The target is the N-terminal domain of Lon protease from Fervidobacterium nodosum.

Target sequence: LPAIAMRSNMVIFPNTVVPFYVGREISLMALEEAMEKTNQIVFVVNQKDPAVETPTEKDLYKVGTIVRIIQVGKLPDETFKVLVEGIARAKWIKNVGEKFFKFEIEILRTRYGKSKRLIALMRMVKEELHKYVQYSRKIPPETLMLLEDVDNPDVFADIAASLCPGNIEEKQQLLEIVHPANRLERILDILARET

Starting nanobody (VHH) sequence: QLQLVESGGGLVQPGGSLRLSCEASGFNFSPVAMGWYRQAPGKQRELVAFIKKSGSTKYADSVKGRFTISRDNAKNTVYLQMNSLRPEDTAIYYCATIPTGAAADPEDNYYWGKGTPVTVSS

Predicted starting complex, target first:
Amino acid sequence: LPAIAMRSNMVIFPNTVVPFYVGREISLMALEEAMEKTNQIVFVVNQKDPAVETPTEKDLYKVGTIVRIIQVGKLPDETFKVLVEGIARAKWIKNVGEKFFKFEIEILRTRYGKSKRLIALMRMVKEELHKYVQYSRKIPPETLMLLEDVDNPDVFADIAASLCPGNIEEKQQLLEIVHPANRLERILDILARET
Amino acid sequence: QLQLVESGGGLVQPGGSLRLSCEASGFNFSPVAMGWYRQAPGKQRELVAFIKKSGSTKYADSVKGRFTISRDNAKNTVYLQMNSLRPEDTAIYYCATIPTGAAADPEDNYYWGKGTPVTVSS
Repeated sequence: LPAIAMRSNMVIFPNTVVPFYVGREISLMALEEAMEKTNQIVFVVNQKDPAVETPTEKDLYKVGTIVRIIQVGKLPDETFKVLVEGIARAKWIKNVGEKFFKFEIEILRTRYGKSKRLIALMRMVKEELHKYVQYSRKIPPETLMLLEDVDNPDVFADIAASLCPGNIEEKQQLLEIVHPANRLERILDILARET
Repeated sequence: QLQLVESGGGLVQPGGSLRLSCEASGFNFSPVAMGWYRQAPGKQRELVAFIKKSGSTKYADSVKGRFTISRDNAKNTVYLQMNSLRPEDTAIYYCATIPTGAAADPEDNYYWGKGTPVTVSS
């Protein structure tokens, strides 16, 4: 898959719909490849150090997100605002691209049952997010209403991870946790610190 | 490039009905949650209803039982059927995308339409 190295202060999670910006020529080439050849599918992965201008593979986290491009809008300053849907967490295996990153990808998933622990974690995270939103004002209240009907633990945990506070390293850690119960547990720890 | 265009607003008597439409252009909105908001003069914009990509819906308490949101993904269109209209429903109604994650800048989460005015008056 074509791949985009992100320098932004956000991590894109599966099951979310978010915009991000693309400005570097290497990233624009990957975007163009996705639009022309991979059915609007691209892999996104954060840089470990956002200050690196021309990253190599070693400058990237190993785990990123496969996304579908919903919309591409050109801005006056020659950057692009790209709206994406997160599809799956994945790790890149090897770079096979020349002019831009193109990775062999392994999708990360695990099987899980709806244990009592998992159901309790979902409930506790929902409660803590309600508190955080009233305190923070950074998250629109309707976003919490989107979580109210979510029964799928993986979907719930990914939306909660996106909304959760934390620096880039903490958000990347959440992306790397494949089991939704363990992801929710870490989210709960982060939220308890903020409330 | 991305545009949301509302239509169907107007003047209606109390107890009447209106159907609002929001047509999206420049993208396929089927994976996106969509909503209707309204803003009365001198008040903050408030959520009226939203619909997830799954078709699951949610309503503000003030409109439950009277308003119905729906979507037609083939036409890239979201509707709001408004029945039993009351004077307090008077507002400009806006269509918007609903964020399902956090962008780096919170203002970047939304794509707004221009709005369609609704007046409920004798």

All structures, and all gains, losses and ties in binding, are computed rather than measured.

## Variant 1: Gly101Val

Gly101Val adds a side chain in the binder's CDR3 (numbering is sequential along each chain), where glycine grazes target Thr16, Val17, Val18, Ser162 and Leu163. Computationally, this variant binds less well than the starting design, which remains the current lead.

Val101 rests against target Val18, but neighboring binder residues lose contacts with target Pro19, Leu146 and Ser162. A branched side chain probably crowds this closely fitted stretch of loop.

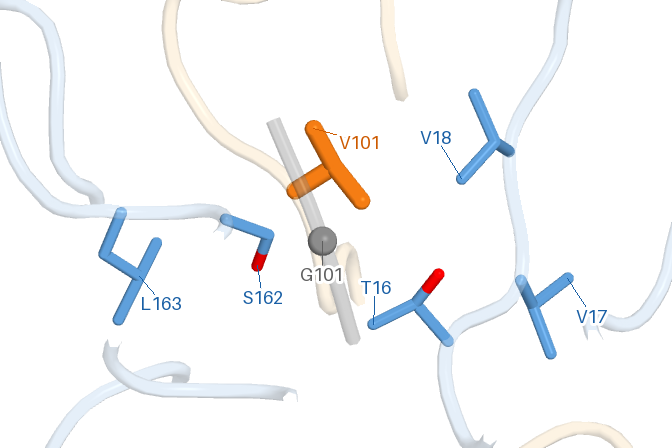
Gly101Val is shown with the old residue in gray, the new one in orange, and target Thr16, Val17, Val18, Ser162 and Leu163 in blue. In every panel, a dashed line is a polar contact in that particular model; the text goes by what most predictions agree on, which may be fewer bonds.

## Variant 2: Pro31Ile and Ala103Val

Binder Pro31 in CDR1 touches target Ile70, and Ala103 in CDR3 touches target Pro19. With Pro31Ile and Ala103Val, the predicted hold on the target is about the same, and neither is kept.

Both new side chains retain the old partners, suggesting that these nonpolar contacts tolerate extra bulk without needing it.

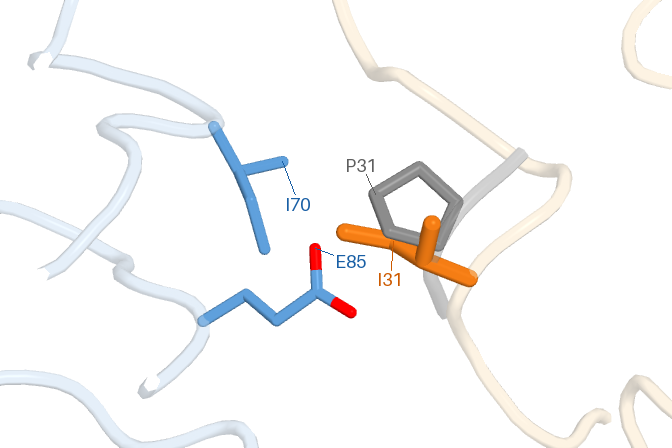
Pro31Ile is shown with target Ile70 and Glu85.

## Variant 3: Phe29Ile and Lys58Tyr

The binder receives Phe29Ile and Lys58Tyr. Phe29 in CDR1 has no stable target contact, while Lys58 in CDR2 lies against target Met145 and forms a salt bridge with Glu148. Predicted binding is impaired, and the pair is dropped.

Tyr58 keeps only the packing, and binder Phe27 loses target Ile70. Either the missing charge or a shifted CDR1 could be responsible.

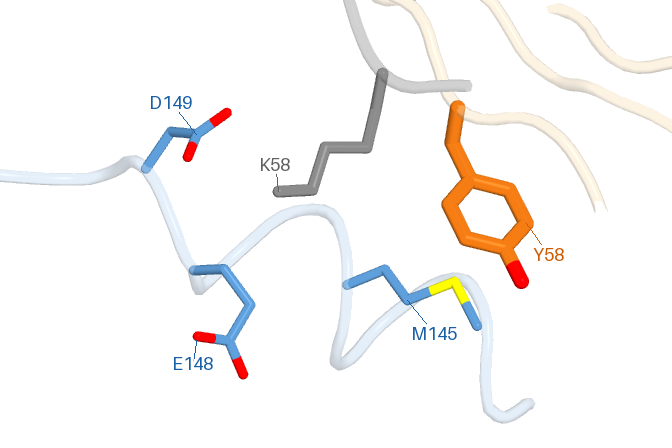
Lys58Tyr is shown with target Met145, Glu148 and Asp149.

## Variant 4: Lys52Trp and Ala103Lys

Lys52Trp replaces a CDR2 lysine that touches target Leu146 and hydrogen-bonds to its backbone, and Ala103Lys replaces the alanine on target Pro19. Computed binding compares unfavorably with the current lead, which stands.

Trp52 spreads over target Met145, Leu146 and Asp149, and Lys103 bonds to the target's Pro19 backbone. However, CDR3 loses hydrogen bonds to target Tyr21 and Ser162, so the added bulk may displace that loop.

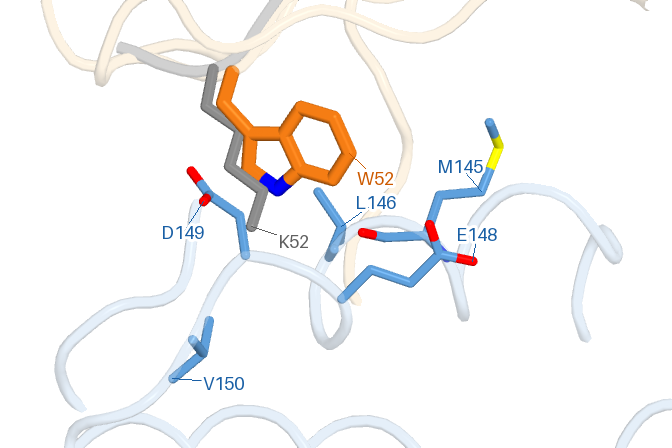
Lys52Trp is shown with target Met145, Leu146 and Asp149.

## Variant 5: Phe27Ile and Ser56Leu

Binder Phe27 in CDR1 covers target Ile70 and Gln71, and Ser56 in CDR2 just reaches target Asp149. With Phe27Ile and Ser56Leu, the modelled hold is essentially unchanged, and neither is adopted.

Ile27 keeps only target Ile70, while Leu56 settles against target Asp149. The changes may offset each other, or both may matter little.

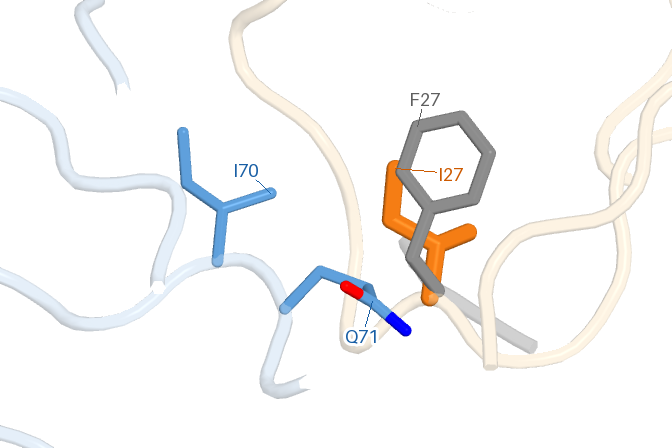
Phe27Ile is shown with target Ile70 and Gln71.

## Variant 6: Ala104Met

Ala104Met lengthens a CDR3 residue that brushes target Met10. No net effect on binding is predicted, so alanine stays.

Met104 makes fuller contact with that methionine, and binder Thr100 gains a backbone hydrogen bond with target Val17. The cost of ordering a flexible side chain may cancel any benefit.

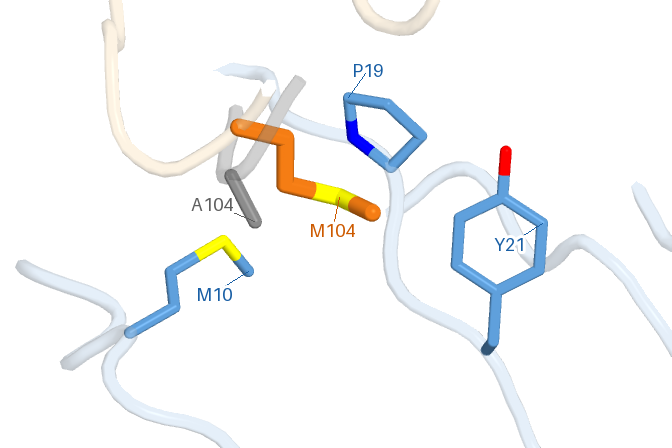
Ala104Met is shown with target Met10, Pro19 and Tyr21.

## Variant 7: Ala103Pro and Tyr110Arg

In CDR3, Ala103 touches target Pro19, while Tyr110 rests on target Pro140 and hydrogen-bonds to Glu142. Computationally, the binder carrying Ala103Pro and Tyr110Arg binds comparably to the current lead and does not replace it.

Pro103 only skims target Met10 and Pro19. Arg110 forms a salt bridge with target Glu142, which plausibly makes up for the lost ring packing.

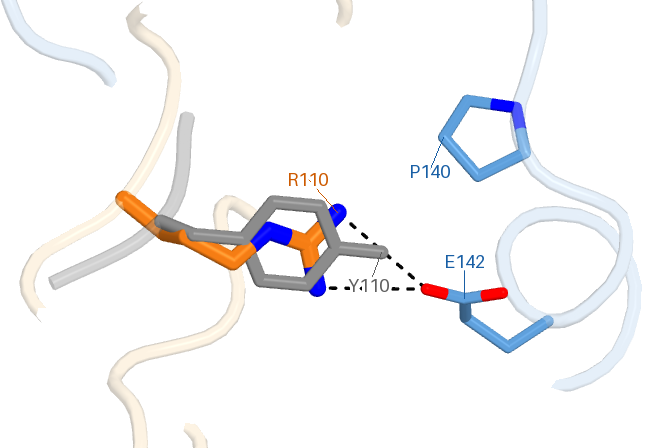
Tyr110Arg is shown with target Pro140 and Glu142.

## Variant 8: Lys53Tyr and Ile98Trp

Binder Lys53 in CDR2 forms a salt bridge with target Glu85, and Ile98 in CDR3 leans on target Glu142. With Lys53Tyr and Ile98Trp, the predicted hold is weaker, and both are discarded.

Tyr53 finds no lasting partner, while Trp98 still touches target Glu142. The lost charge pair is a likely cause, though crowding by tryptophan could also contribute.

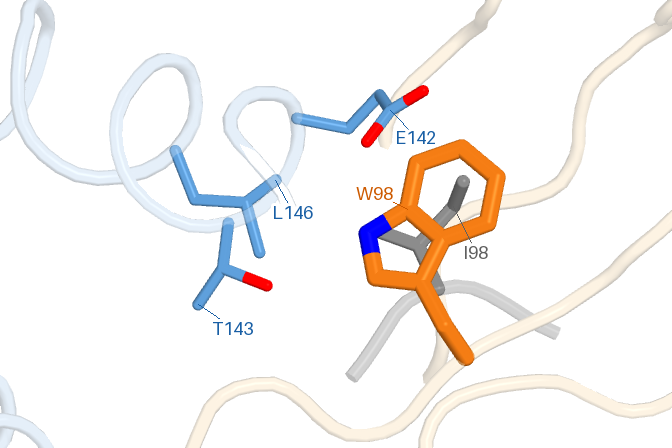
Ile98Trp is shown with target Glu142, Thr143 and Leu146.

## Variant 9: Lys58Arg and Ile98Val

Lys58Arg changes the binder lysine on target Met145 and Glu148, and Ile98Val shortens the residue on target Glu142. The computed result is no net change in binding, so the current lead stays.

Arg58 touches target Met145, bonds to its backbone and moves the salt bridge to Asp149. Val98 preserves the isoleucine's contact. Both substitutions conserve side-chain character, which probably explains the tie.

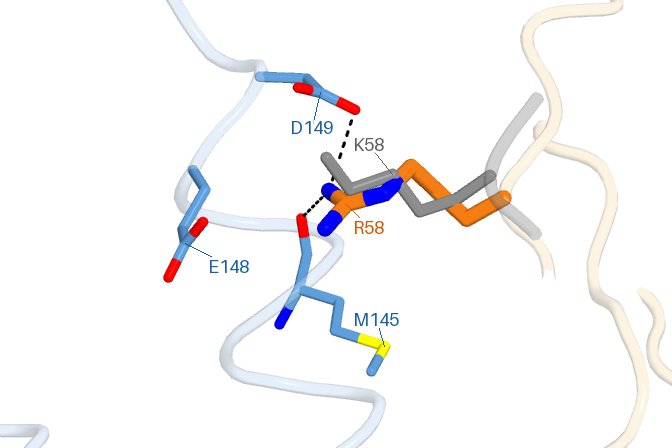
Lys58Arg is shown with target Met145, Glu148 and Asp149.

## Variant 10: Ala102Leu

Ala102 in CDR3 touches target Leu163 and hydrogen-bonds through its backbone to target Ser162. The binder carrying Ala102Leu is predicted to bind much like the current lead and is not retained.

Leu102 keeps both contacts and adds target Ile139, while binder Lys58 loses its salt bridge. There appears to be room for leucine, but little net reward.

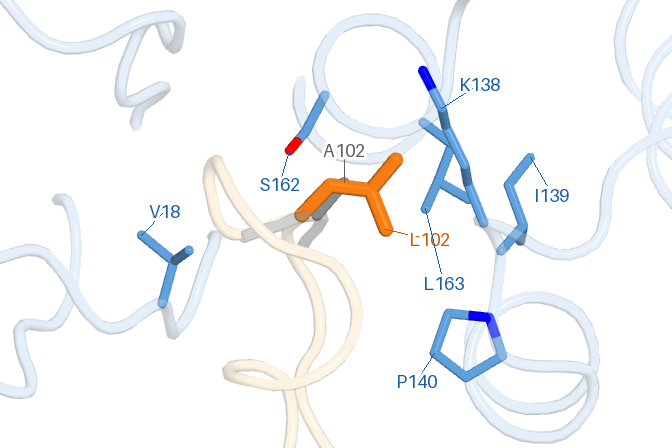
Ala102Leu is shown with target Ile139, Ser162 and Leu163.

## Variant 11: Ser54Thr and Ile98Val

Binder Ser54 in CDR2 has no persistent target contact, and Ile98 sits against target Glu142. With Ser54Thr and Ile98Val, the modelled hold is stronger, and this variant becomes the current lead.

Thr54 also lacks a partner, and Val98 only grazes the glutamate, so the contacts do not explain the gain. Ile98Val gives a tie alongside Lys58Arg, and neither substitution here is tested alone.

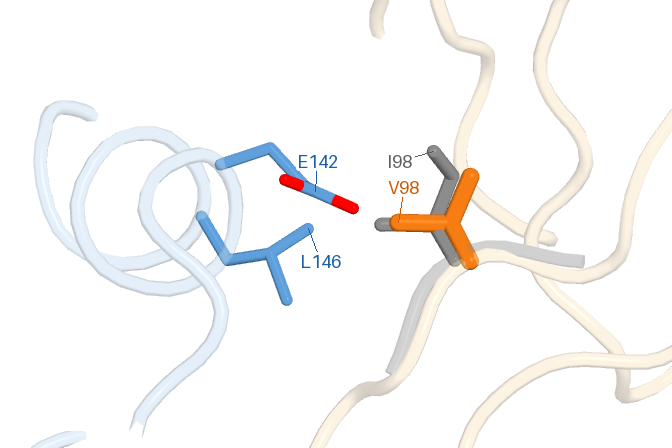
Ile98Val is shown with target Glu142 and Leu146.

## Variant 12: Ala102Pro

Ala102Pro changes the CDR3 alanine beside target Ser162 and Leu163. What follows is a predicted loss of binding strength, and alanine is retained.

Pro102 contacts target Ile139 and Leu163, but binder Ala103 loses target Pro19 and binder Val32 loses target Ile70. Since leucine is tolerated here, proline's constrained backbone and missing amide hydrogen are likelier causes than its size.

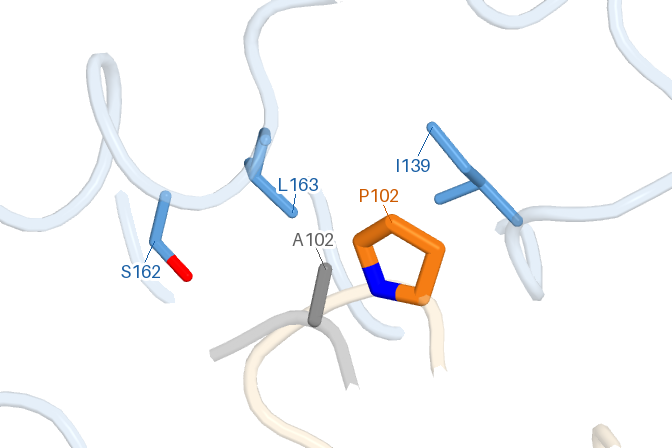
Ala102Pro is shown with target Ile139, Ser162 and Leu163.

## Variant 13: Pro99Lys

Pro99 in CDR3 lies against target Pro140. Computationally, the binder carrying Pro99Lys binds far less well than the current lead and is dropped.

Lys99 reaches target Pro19 and Leu83 instead, and binder Tyr111 loses its contact with that leucine. The substitution probably removes a brace from the loop while placing a charge among nonpolar residues.

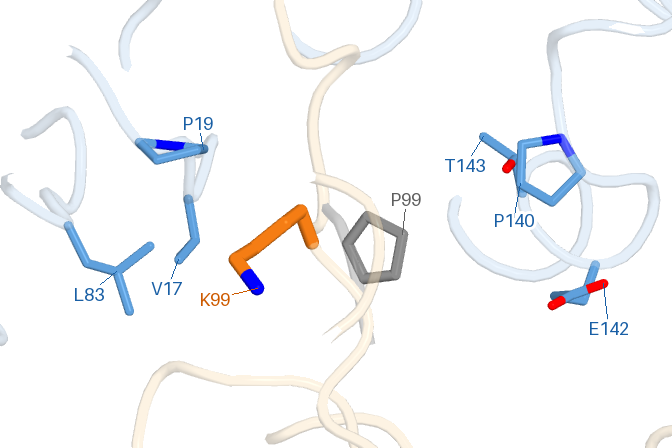
Pro99Lys is shown with target Pro19, Leu83 and Pro140.

## Variant 14: Asn109Val and Tyr110Asn

In CDR3, Asn109 lightly touches target Pro19, and Tyr110 engages target Pro140 and Glu142. With Asn109Val and Tyr110Asn, the predicted hold is far weaker, and neither is kept.

Val109 has no stable partner, Asn110 merely brushes target Lys81, and binder Lys53 loses its salt bridge. Unlike tyrosine or arginine, Asn110 may be too short to reach target Glu142, although Asn109Val could share the blame.

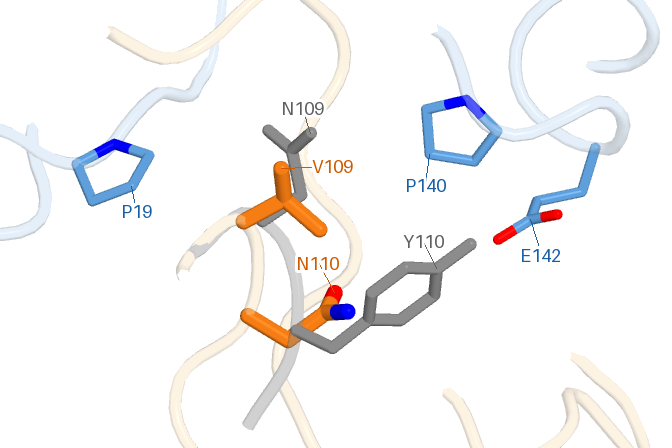
Tyr110Asn and Asn109Val are shown with target Pro19, Pro140 and Glu142.

## Variant 15: Asn28Thr

Asn28Thr alters a CDR1 residue in glancing contact with target Ile70. Modelled binding is impaired, so asparagine stays.

Thr28 touches the same residue just as lightly, and binder Ala104 gains contact with target Met10. These contacts leave the decline unexplained.

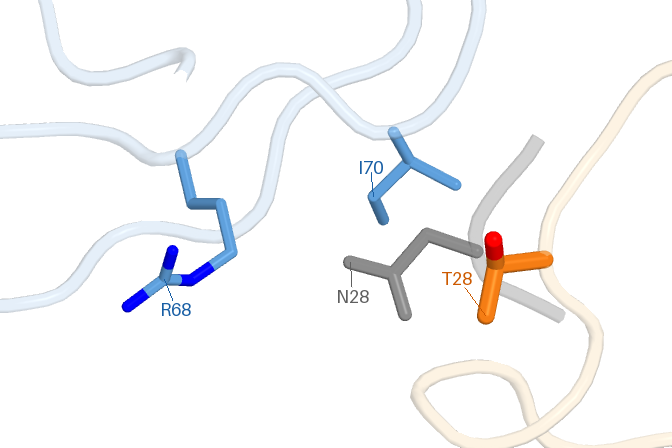
Asn28Thr is shown with target Arg68 and Ile70.

## Variant 16: Pro106Asp

Pro106 in CDR3 rests against target Lys138. The binder carrying Pro106Asp compares favorably in computed binding and becomes the current lead.

Asp106 has no steady partner itself. Elsewhere, binder Thr100 gains contacts with target Thr16 and Val17, and binder Lys52 bonds to the target's Glu148 backbone, while bonds to target Asp149 and Ser162 disappear. Removing proline may let the loop resettle, and the negative charge may suit nearby target Arg137 and Lys138.

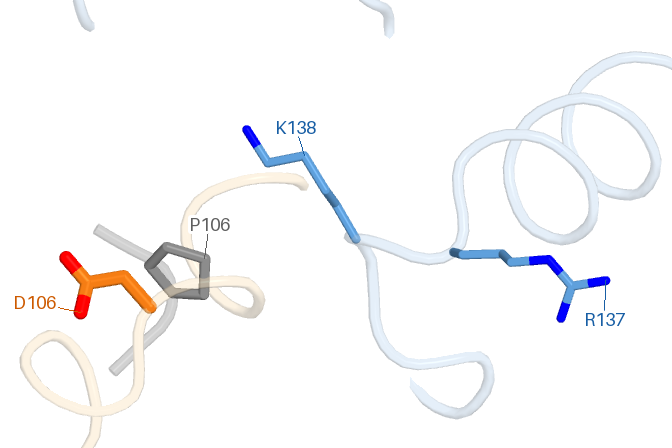
Pro106Asp is shown with target Arg137 and Lys138.

## Variant 17: Asp105Leu

Asp105 in CDR3 lies against target Ile139. In the Asp105Leu variant, the predicted hold is stronger, and the substitution joins the current lead.

Leu105 touches the same isoleucine, and binder Ala103 gains contact with target Val18. Leucine probably suits this nonpolar partner because it avoids the cost of stripping water from a carboxylate.

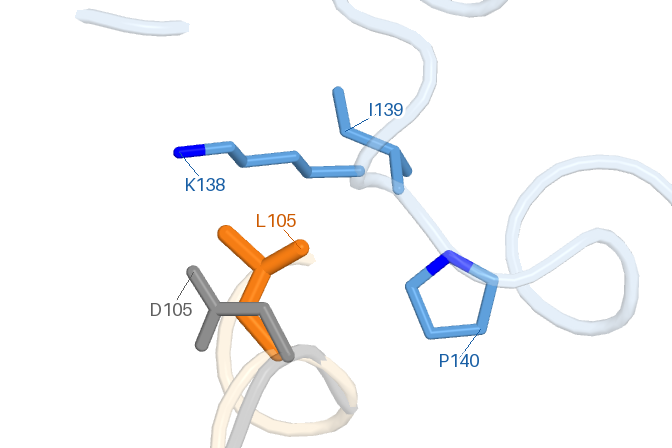
Asp105Leu is shown with target Lys138, Ile139 and Pro140.

## Variant 18: Phe27Trp

Phe27Trp enlarges the CDR1 ring lying on target Ile70 and Gln71. No net effect on binding is computed, and phenylalanine stays.

Trp27 keeps both partners, while binder Lys52 loses its hydrogen bond to target Leu146. The smaller ring seems to cover this patch adequately.

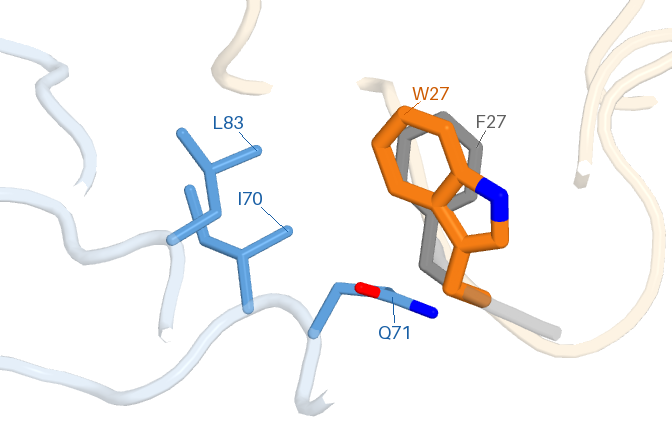
Phe27Trp is shown with target Ile70, Gln71 and Leu83.

## The resulting design

The best design is variant 17, carrying Ser54Thr, Ile98Val, Asp105Leu and Pro106Asp. It is predicted to bind far better than the starting design, and its interface is modelled with confidence.

Final sequence: QLQLVESGGGLVQPGGSLRLSCEASGFNFSPVAMGWYRQAPGKQRELVAFIKKTGSTKYADSVKGRFTISRDNAKNTVYLQMNSLRPEDTAIYYCATVPTGAAALDEDNYYWGKGTPVTVSS

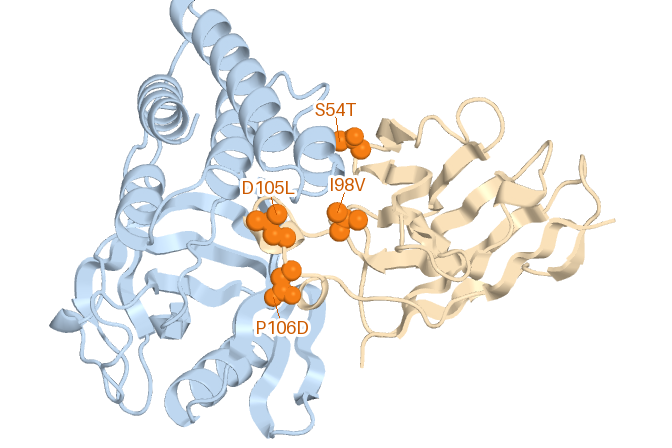
The final complex shows the target in pale blue and the binder in pale orange, with side chains that differ from the start as orange spheres.

## What this target wants from a binder

The predictions favor a closely fitted CDR3 that keeps Pro99 and Gly101. Binder Thr100 pairs backbone to backbone with target Val17, as binder Ala102 does with target Ser162. A nonpolar residue at binder position 105 suits target Ile139, and aspartate is preferred to proline at 106. Binder Thr54 and Val98 are favored as a pair, for unclear reasons.

Around this loop, the favored models meet target Glu142 with hydrogen-bond donors at binder positions 37 and 110, where the latter appears to accept arginine as well as tyrosine. Positive side chains at binder positions 53 and 58 pair with target Glu85 and Glu148. Binder Phe50 and Lys52 cover target Leu146, nonpolar CDR1 residues at 27, 31 and 32 cover target Ile70, and binder Tyr111 lies on target Lys81 and Leu83.

The predictions disfavor lysine at binder position 99 strongly, and also valine at 101, proline at 102 and threonine at 28. They argue against shortening Tyr110 to asparagine or exchanging the CDR2 lysines at 52, 53 and 58 for aromatics, though that evidence comes from paired substitutions. Simply enlarging the side chain at 27, 102 or 104 brings no predicted gain.